Reshaping a nanobody against dihydroorotate dehydrogenase

The target was a protein from Gammaproteobacteria annotated as dihydroorotate dehydrogenase, possibly one domain of it. Its site spanned helices, strands and loops, mixing aromatic, aliphatic and charged side chains. All structures and binding effects here were predicted, not measured, and may be mistaken.

Target sequence: MPLLIFCTCPDADIAEHLARELVAAKLAACVNILPGVRSVYAWQGAIESAGEHLLLIKSHRERYAELEALLKQLHPYDVPEIIALPIERGSADYLHWMNSCLAID

Starting nanobody: QVQLQESGGGLVQPGGSLRLSCAASGFTSGDSTMSWVRQAPGEGREWVSFIGKGDTYTYYADSVKGRFTIARDNVKNTLYLLMDSLKSDDTAVYYCAKIDLFSSSESLGYWGQGTQVTVSS

Backbone model:
């Protein structure tokens, strides 16, 4: 099952580093990095916001546990945002390419 | 109660060296990811370096790689930043931080008061 994983981080250099490490380890086929992300949340009775970078990580269920572990290791936050959605549909050629990047038969 | 206190900043000439310290209390520093974050006047925060739980990983921003070294003494519960070959662009307030969820404010993590580093001829 292919997965789309969301992970936020505090700046562009950290986003680039995480993306490169995931791809090099064959835990992600591709990572999109979105700058200009504003996170809005409630904290200690107030609504706050933060500027962040969003990683859109294309991977697979069979790589998720190791992917999550590596993100936690390389992330400056103690509890980084890491959430996954199943990719219900994708173009066959692209999904095949993703599996080859992840060494999934 | 978690507290972080930085020290070791000062005025230094270009090419000089400084060692920053961050005394941690109220938690075991080695059980957390700890960061050095800097902010120059009128600029946003920049993650300079961090050290992972159990000292298993270190990160450096490209702007400081090869010049700065993060270290932790788990007996003294103290985080260090060893800064060599300092440049005028390194002038900033340097904060020690333990970030739980988001980096946006003091309410989401623990920050020290900061220590000023000024690199000037």
């Amino acid at each position: 099952m292919p997965l789309l994983i969301f992970c936020t981080c505090p700046d562009a250099d950290i986003a680039e580093h995480l993306a490169r490490e995931l791809v090099a380890a064959k835990l992600a086929a591709c990572v999109n990095i979105l700058p200009g992300v504003r996170s809005v949340y409630a904290w200690q009775g107030a609504i706050e916001s933060a500027g962040e970078h969003l990683l859109l990580i294309k991977s697979h269920r069979e790589r998720y546990a190791e992917l999550e572990a590596l993100l936690k290791q390389l992330h400056p936050y103690d509890v980084p945002e890491i959430i996954a959605l199943p990719i219900e549909r994708g173009s066959a050629d692209y999904l095949h390419w993703m599996n080859s990047c992840l060494a999934i038969d | 109660q978690v507290q972080l206190q930085e020290s070791g900043g000062g005025l230094v000439q270009p090419g000089g060296s400084l060692r920053l310290s961050c005394a941690a209390s109220g938690f075991t520093s080695g059980d957390s990811t700890m960061s050095w974050v800097r902010q120059a006047p009128g600029e946003g925060r920049e993650w300079v370096s961090f050290i992972g739980k159990g000292d298993t990983y270190t990160y450096y921003a490209d702007s400081v790689k090869g010049r700065f070294t993060i270290a932790r003494d788990n007996v003294k519960n103290t985080l260090y930043l060893l800064m060599d070959s300092l440049k005028s662009d390194d002038t900033a307030v340097y904060y020690c931080a333990k970030i739980d969820l988001f980096s946006s404010s003091e309410s989401l993590g623990y920050w020290g008061q900061g220590t000023q580093v000024t690199v000037s001829s």

Each round altered the running best, initially this nanobody. Replaced residues belong to the binder, whose binding loops are CDR1, CDR2 and CDR3; the residues they touch belong to the target.

Round 1 changed Ser32 to Lys, Thr33 to Ser, Phe50 to Met and Lys53 to Phe. Phe50 lay against target Leu74, His75 and Pro76, Thr33 met Pro76 and Asp78, and the others grazed Asp78. The model said the set greatly weakened the interface. No reliable pose emerged, perhaps because aromatic packing was lost.

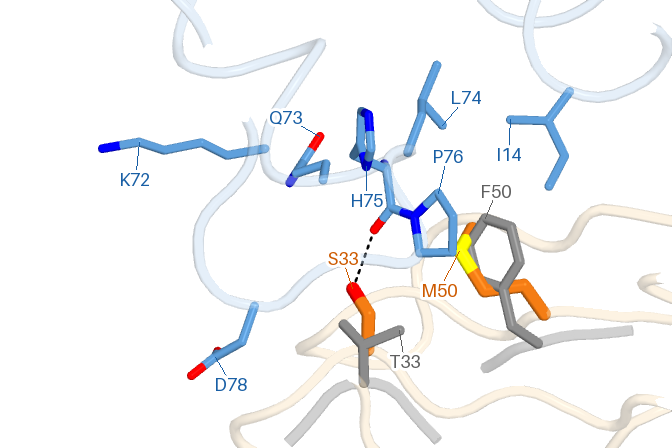
Phe50 to Met and Thr33 to Ser near target Leu74 and Pro76, with old side chains gray, new ones orange and target residues blue. In every panel, a dashed line is a polar contact in that particular model; the discussion ignores those that don't recur across predictions.

Round 2 changed Ser104, hydrogen-bonded to target Tyr41, to Pro, and Ser105, grazing Glu48, to Gly. The variant was predicted to bind about equally well and was not kept. Pro104 met target Glu52 and Tyr77, and binder Phe102 gained contacts, possibly offsetting the lost bond.

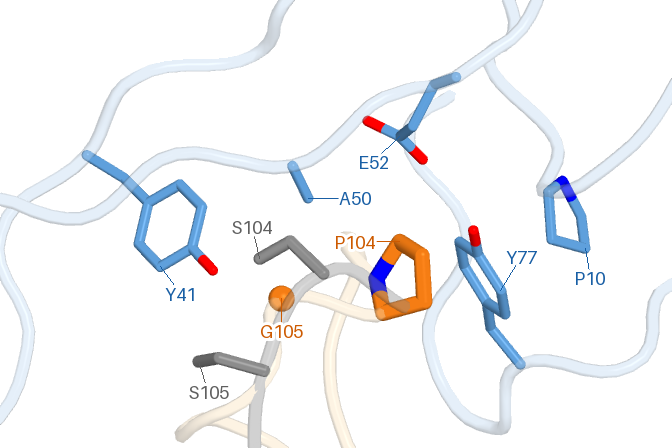
Ser104 to Pro and Ser105 to Gly near target Tyr41, Glu52 and Tyr77.

Round 3 combined Phe50 to Met, Tyr57 to Gln and Ile99 to Asn. Tyr57 had hydrogen-bonded to target His17, and Ile99 had rested on Tyr77. These replacements sharply weakened predicted binding. The pose became uncertain, plausibly through lost hydrophobic surface.

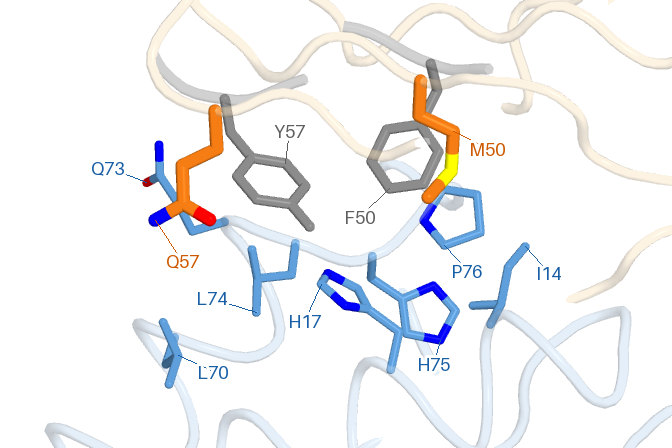
Phe50 to Met and Tyr57 to Gln near target His17 and Leu74.

Round 4 changed Thr33, on target Pro76, to Asp, and Leu108, on Tyr41 and Trp43, to Trp. The computed verdict was reduced binding, without a dependable pose. Repulsion from target Asp78 or crowding by tryptophan may have contributed.

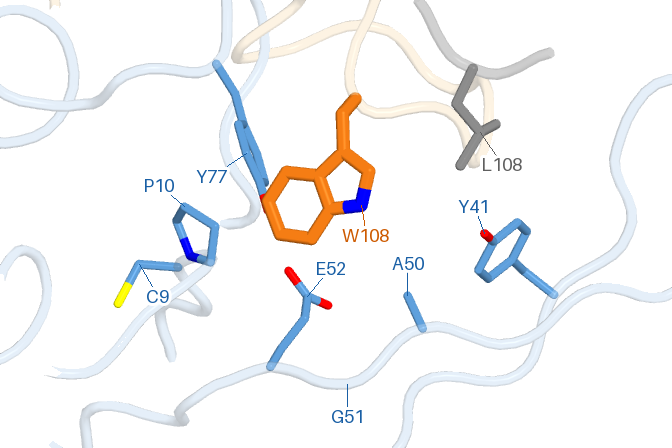
Leu108 to Trp, overlaid on the earlier pose, near target Tyr41 and Tyr77.

Round 5 changed Phe50, Tyr59 and Phe102 each to Leu. Their rings had covered target Leu74 through Pro76, Ile14 and His17, and Tyr41, respectively. The model indicated a much weaker interface. It found no convincing pose, suggesting that leucine could not stand in for at least one ring.

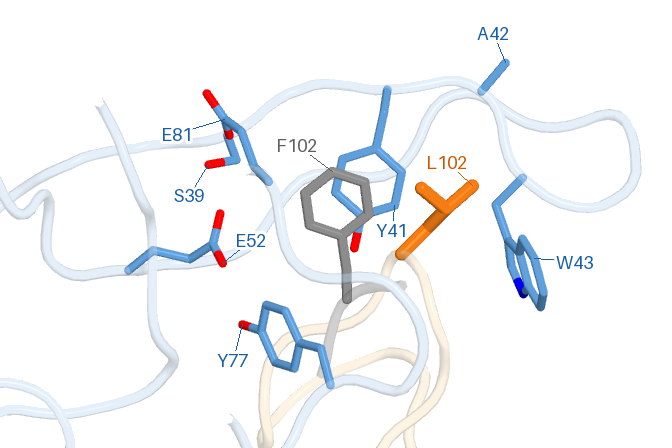
Phe102 to Leu near target Tyr41 and Trp43.

Round 6 combined Phe50 to Met, Ser103 to Phe, Ser104 to Leu and Ser107 to Gly. The serines had hydrogen-bonded to target Tyr77, Tyr41 and Glu48, respectively. This variant was a far weaker predicted binder, with no settled pose. The missing hydroxyls could have mattered, as could the missing Phe50 ring.

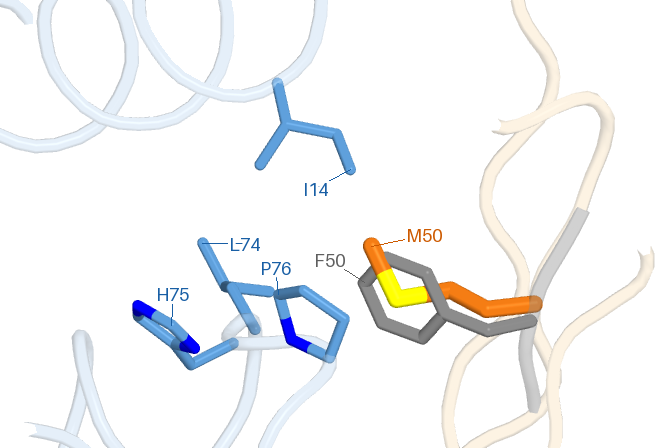
Phe50 to Met near target Leu74, His75 and Pro76.

Round 7 changed Ile99 to Ala, Asp100 to Phe, Leu101 to Gly and Leu108 to Gly, all in CDR3. Ile99 touched target Tyr77, Asp100 sat near like-charged Asp78, Leu101 touched Val79, and Leu108 met Tyr41 and Trp43. The set improved predicted binding and became the running best. Ala99 kept its predecessor's contacts, while Phe100 and binder Tyr110 settled against target Trp43. Charge relief, aromatic packing and extra room may each have helped.

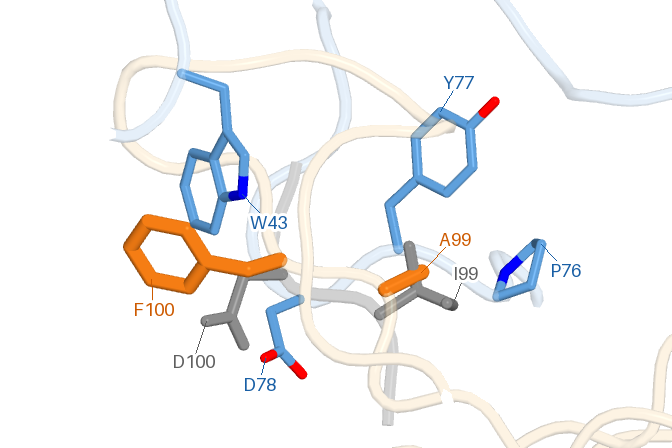
Ile99 to Ala and Asp100 to Phe near target Trp43, Tyr77 and Asp78.

Round 8 changed Ser105 to Tyr, Ser107 to Met and Gly108 to Leu. Ser107 had hydrogen-bonded to target Tyr41, which the others brushed. The modelled verdict was reduced binding. Tyr105 reached Ala50 and Leu108 met Tyr41 and Trp43, but the hydrogen bond vanished and binder Tyr110 left Trp43, suggesting that bulk displaced better contacts.

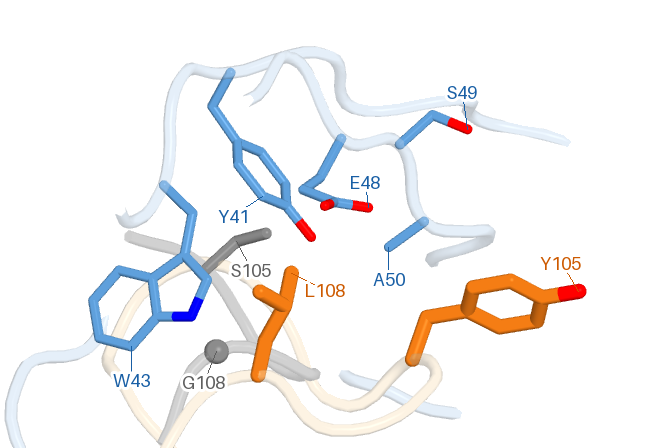
Ser105 to Tyr and Gly108 to Leu near target Tyr41, Trp43 and Ala50.

Round 9 changed Thr33 to Trp, Tyr57 to Thr, Ala99 to Lys and Tyr110 to Thr. Their partners had included target Pro76, His17, Tyr77 and Trp43, respectively. The model said the interface was greatly weakened. No trustworthy pose remained, so crowding and lost ring contacts were only possible explanations.

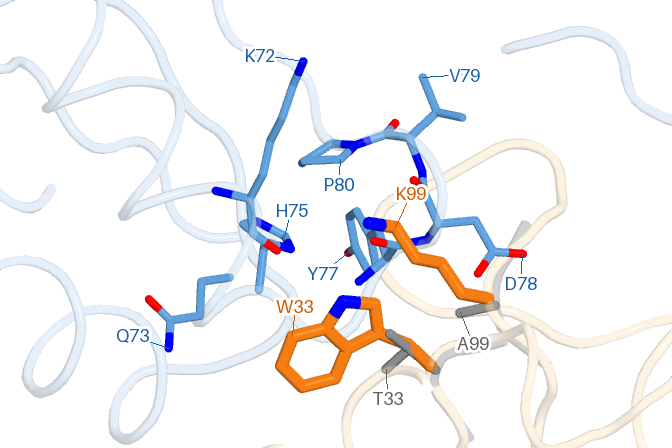
Ala99 to Lys and Thr33 to Trp, overlaid on the earlier pose, near target His75, Tyr77 and Asp78.

Round 10 changed Ser29, which lacked steady contact, to Phe, and reverted Ala99 to Ile, Phe100 to Asp and Gly101 to Leu, beside target Tyr77, Trp43 and Val79. The variant was expected to bind about as well and was not kept. The reverted residues regained their original contacts. This hinted that Gly108 mattered in round 7, although Phe29 clouded the comparison.

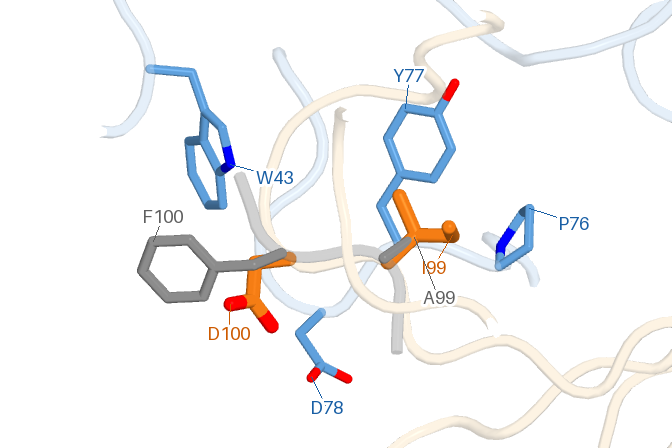
Phe100 to Asp and Ala99 to Ile near target Trp43, Tyr77 and Asp78.

Round 11 changed Phe102 to Thr, Ser104 to Met and Gly108 to Ile. Phe102 had no steady partner, and the others skimmed target Tyr41. The replacements weakened predicted binding. Of these, only Ile108 made steady contact, with Tyr41. Hydrogen bonds to target Asp78 appeared elsewhere, so contacts explained little, though bulk at binder position 108 was again suspect.

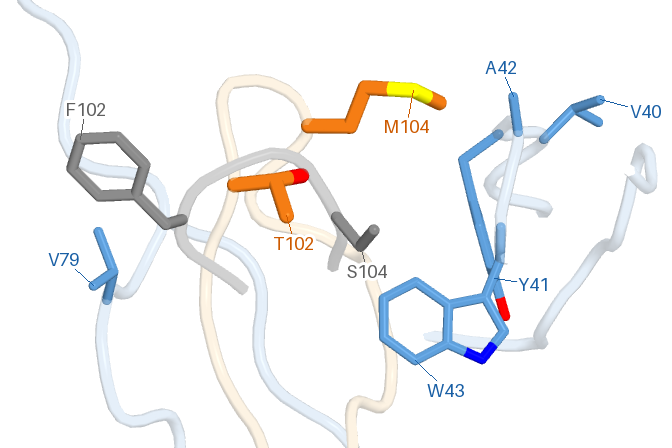
Ser104 to Met and Phe102 to Thr near target Tyr41 and Trp43.

Round 12 changed Thr33, on target Pro76, to Ile, the unengaged Phe102 to Pro, and Ser104, skimming Tyr41, to Met. The computed verdict was improved binding, making this the running best. Ile33 stayed on Pro76, Pro102 met Tyr41 and Trp43, and Met104 reached Tyr77. Binder Lys53 took over from Lys98 in bridging to target Asp78. Since Met104 had found no partner in round 11, proline may have reshaped the loop to present it.

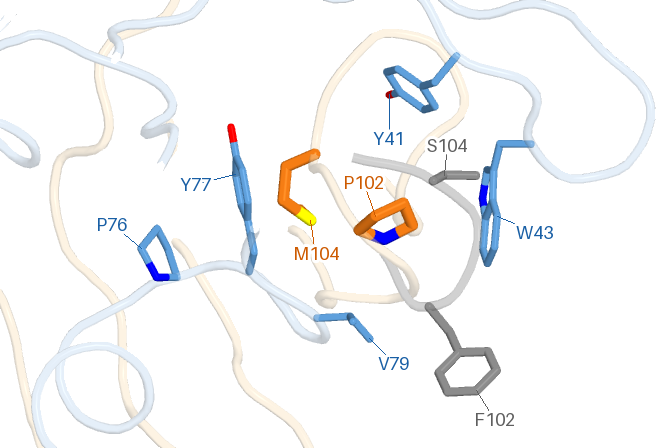
Phe102 to Pro and Ser104 to Met near target Tyr41, Trp43 and Tyr77.

Round 13 changed Tyr57, hydrogen-bonded to target His17, to Phe, and Ser103, against Tyr41 and Tyr77, to Leu. According to the model, the pair weakened the interface. Phe57 still touched Leu74 but lacked the hydroxyl for His17, and Leu103 lost Tyr77. Either loss could have been responsible.

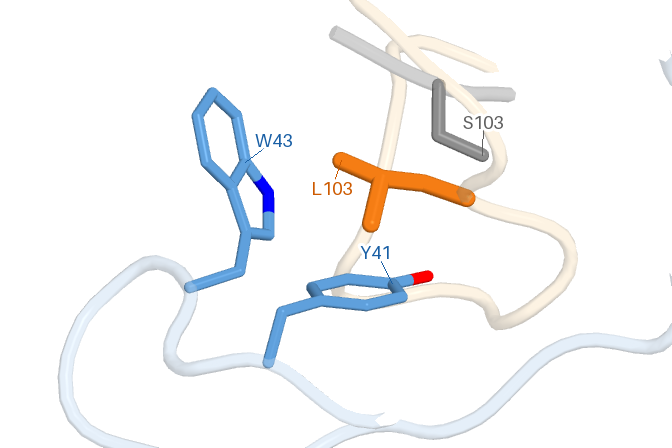
Ser103 to Leu near target Tyr41 and Trp43.

Round 14 changed Ser35, grazing target Pro76, to Asp, and Phe50, on Leu74 through Pro76, to Tyr. The variant was a weaker predicted binder. Tyr50 reached Ile14 and hydrogen-bonded to the Leu74 backbone, while Asp35 gained nothing. Burying polar groups may have cost more than that bond repaid.

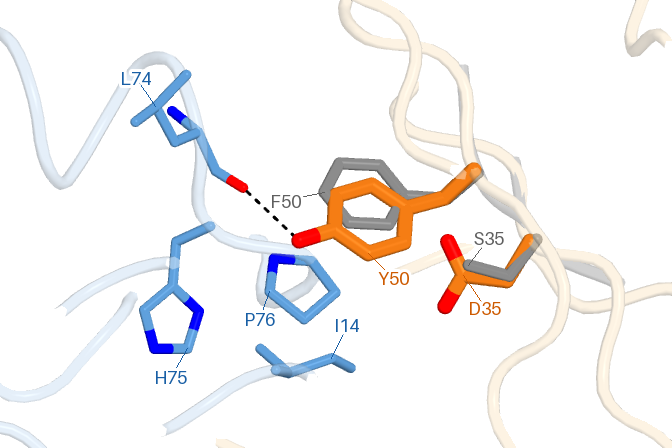
Phe50 to Tyr and Ser35 to Asp near target Ile14, Leu74 and Pro76.

Round 15 changed Ile33, on target Pro76, to His, and Thr56, without a steady partner, to Phe. The pair weakened modelled binding. His33 hydrogen-bonded to the backbone of target Lys72 and His75, and Phe56 stayed unengaged. The salt bridge to target Asp78 shifted back from binder Lys53 to Lys98, part of a possibly less favorable arrangement.

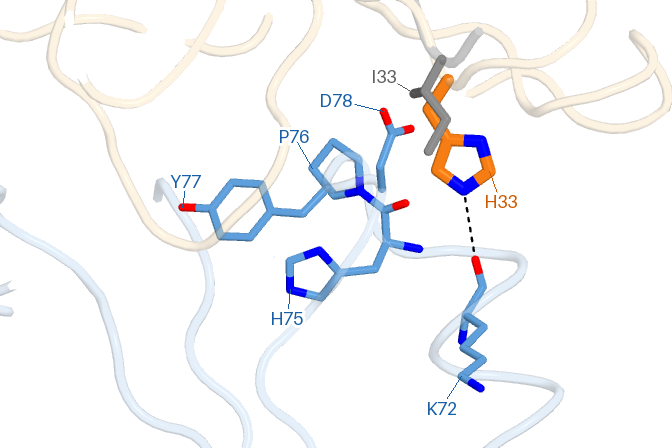
Ile33 to His near target Lys72, His75 and Pro76.

Round 16 changed Ser29 to Ile, Gly101 to Arg, Ser103 to Ala and Glu106 to Pro. Ser29 was unengaged, Gly101's backbone bonded to target Asp78 and Val79, Ser103 touched Tyr41 and Tyr77, and Glu106 brushed Ser49. The predicted verdict was greatly reduced binding. Arg101 lost the backbone bonds and the others held no steady contact, suggesting that CDR3 no longer fitted closely.

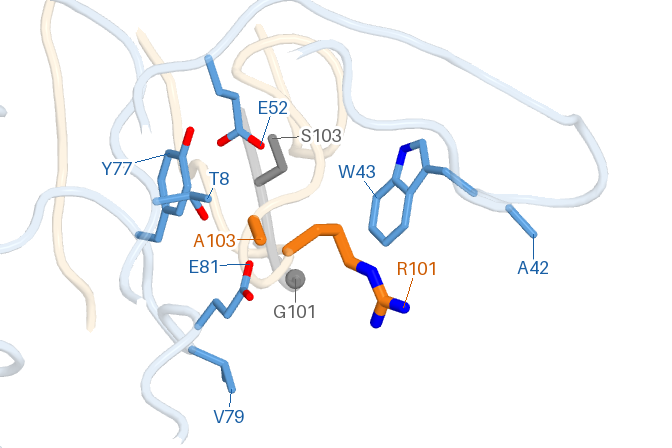
Gly101 to Arg and Ser103 to Ala near target Trp43, Tyr77 and Val79.

Round 17 changed Ser105 to Pro and Ser107 to Asn. The serines had hydrogen-bonded to target Tyr41 and Glu48, respectively. The model said the pair strengthened the interface, and it became the running best. Pro105 nestled against Tyr41, Trp43 and Glu48, while Asn107 only grazed Glu48. Binder Glu106 gained a salt bridge to target Arg38 and backbone pairing with Ser49, perhaps because proline held the loop in a suitable shape.

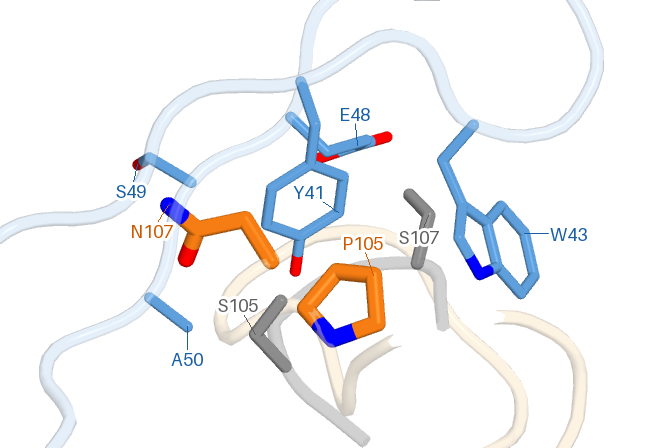
Ser105 to Pro and Ser107 to Asn near target Tyr41, Trp43 and Glu48.

Round 18 changed Ser35 to Gln, Phe100 to Tyr, Gly101 to Asp and Tyr110 to Thr. Ser35 had grazed target Pro76, both rings had met Trp43 and Gln44, and Gly101 had bonded to Asp78 and Val79. The variant was a far weaker predicted binder, lacking a reliable pose. An acid beside target Asp78 and lost packing on Trp43 were plausible causes.

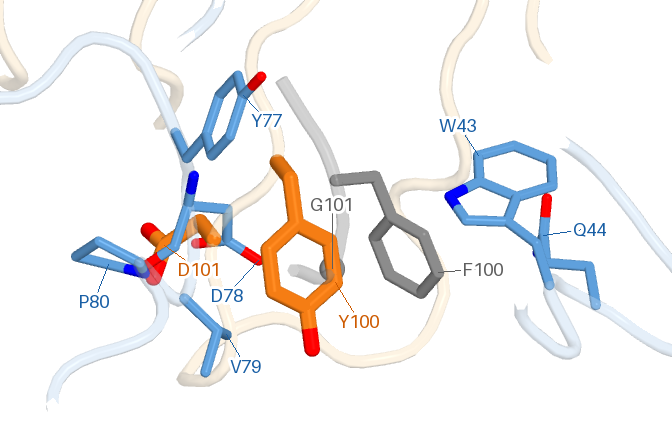
Phe100 to Tyr and Gly101 to Asp, overlaid on the earlier pose, near target Trp43 and Asp78.

The overall best came from round 17 and was predicted to bind far better than the start. It carried the new residues Ile33, Ala99, Phe100, Gly101, Pro102, Met104, Pro105, Asn107 and Gly108.

Final sequence: QVQLQESGGGLVQPGGSLRLSCAASGFTSGDSIMSWVRQAPGEGREWVSFIGKGDTYTYYADSVKGRFTIARDNVKNTLYLLMDSLKSDDTAVYYCAKAFGPSMPENGGYWGQGTQVTVSS

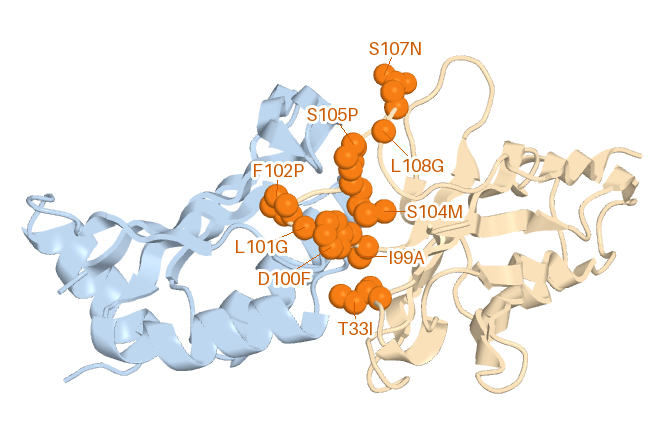
The final complex, with the target pale blue, the binder pale orange and the changed side chains as orange spheres.

The predictions favored aromatic binder residues over the target's helices and nearby loops: Phe50 on Leu74 through Pro76, Tyr57 with its hydroxyl on His17, and Tyr59 and the untested Trp47 on Ile14. Target Pro76 suited a branched residue such as binder Ile33. Around target Asp78, they favored binder Lys53 for charge pairing, a nonpolar residue at 99 and backbone bonds from Gly101. Across target Tyr41, Trp43 and Tyr77, they favored a CDR3 with prolines at 102 and 105, rings at 100 and 110, small polar Ser103, flexible Met104 and glycine at 108, with binder Glu106 reaching target Arg38.

The predictions disfavored designs that replaced binder Phe50, Tyr57, Ser103 or Tyr110, put charge at 99 or 101, or added bulk at 108. Because replacements always came in groups, these preferences describe combinations more securely than any single position.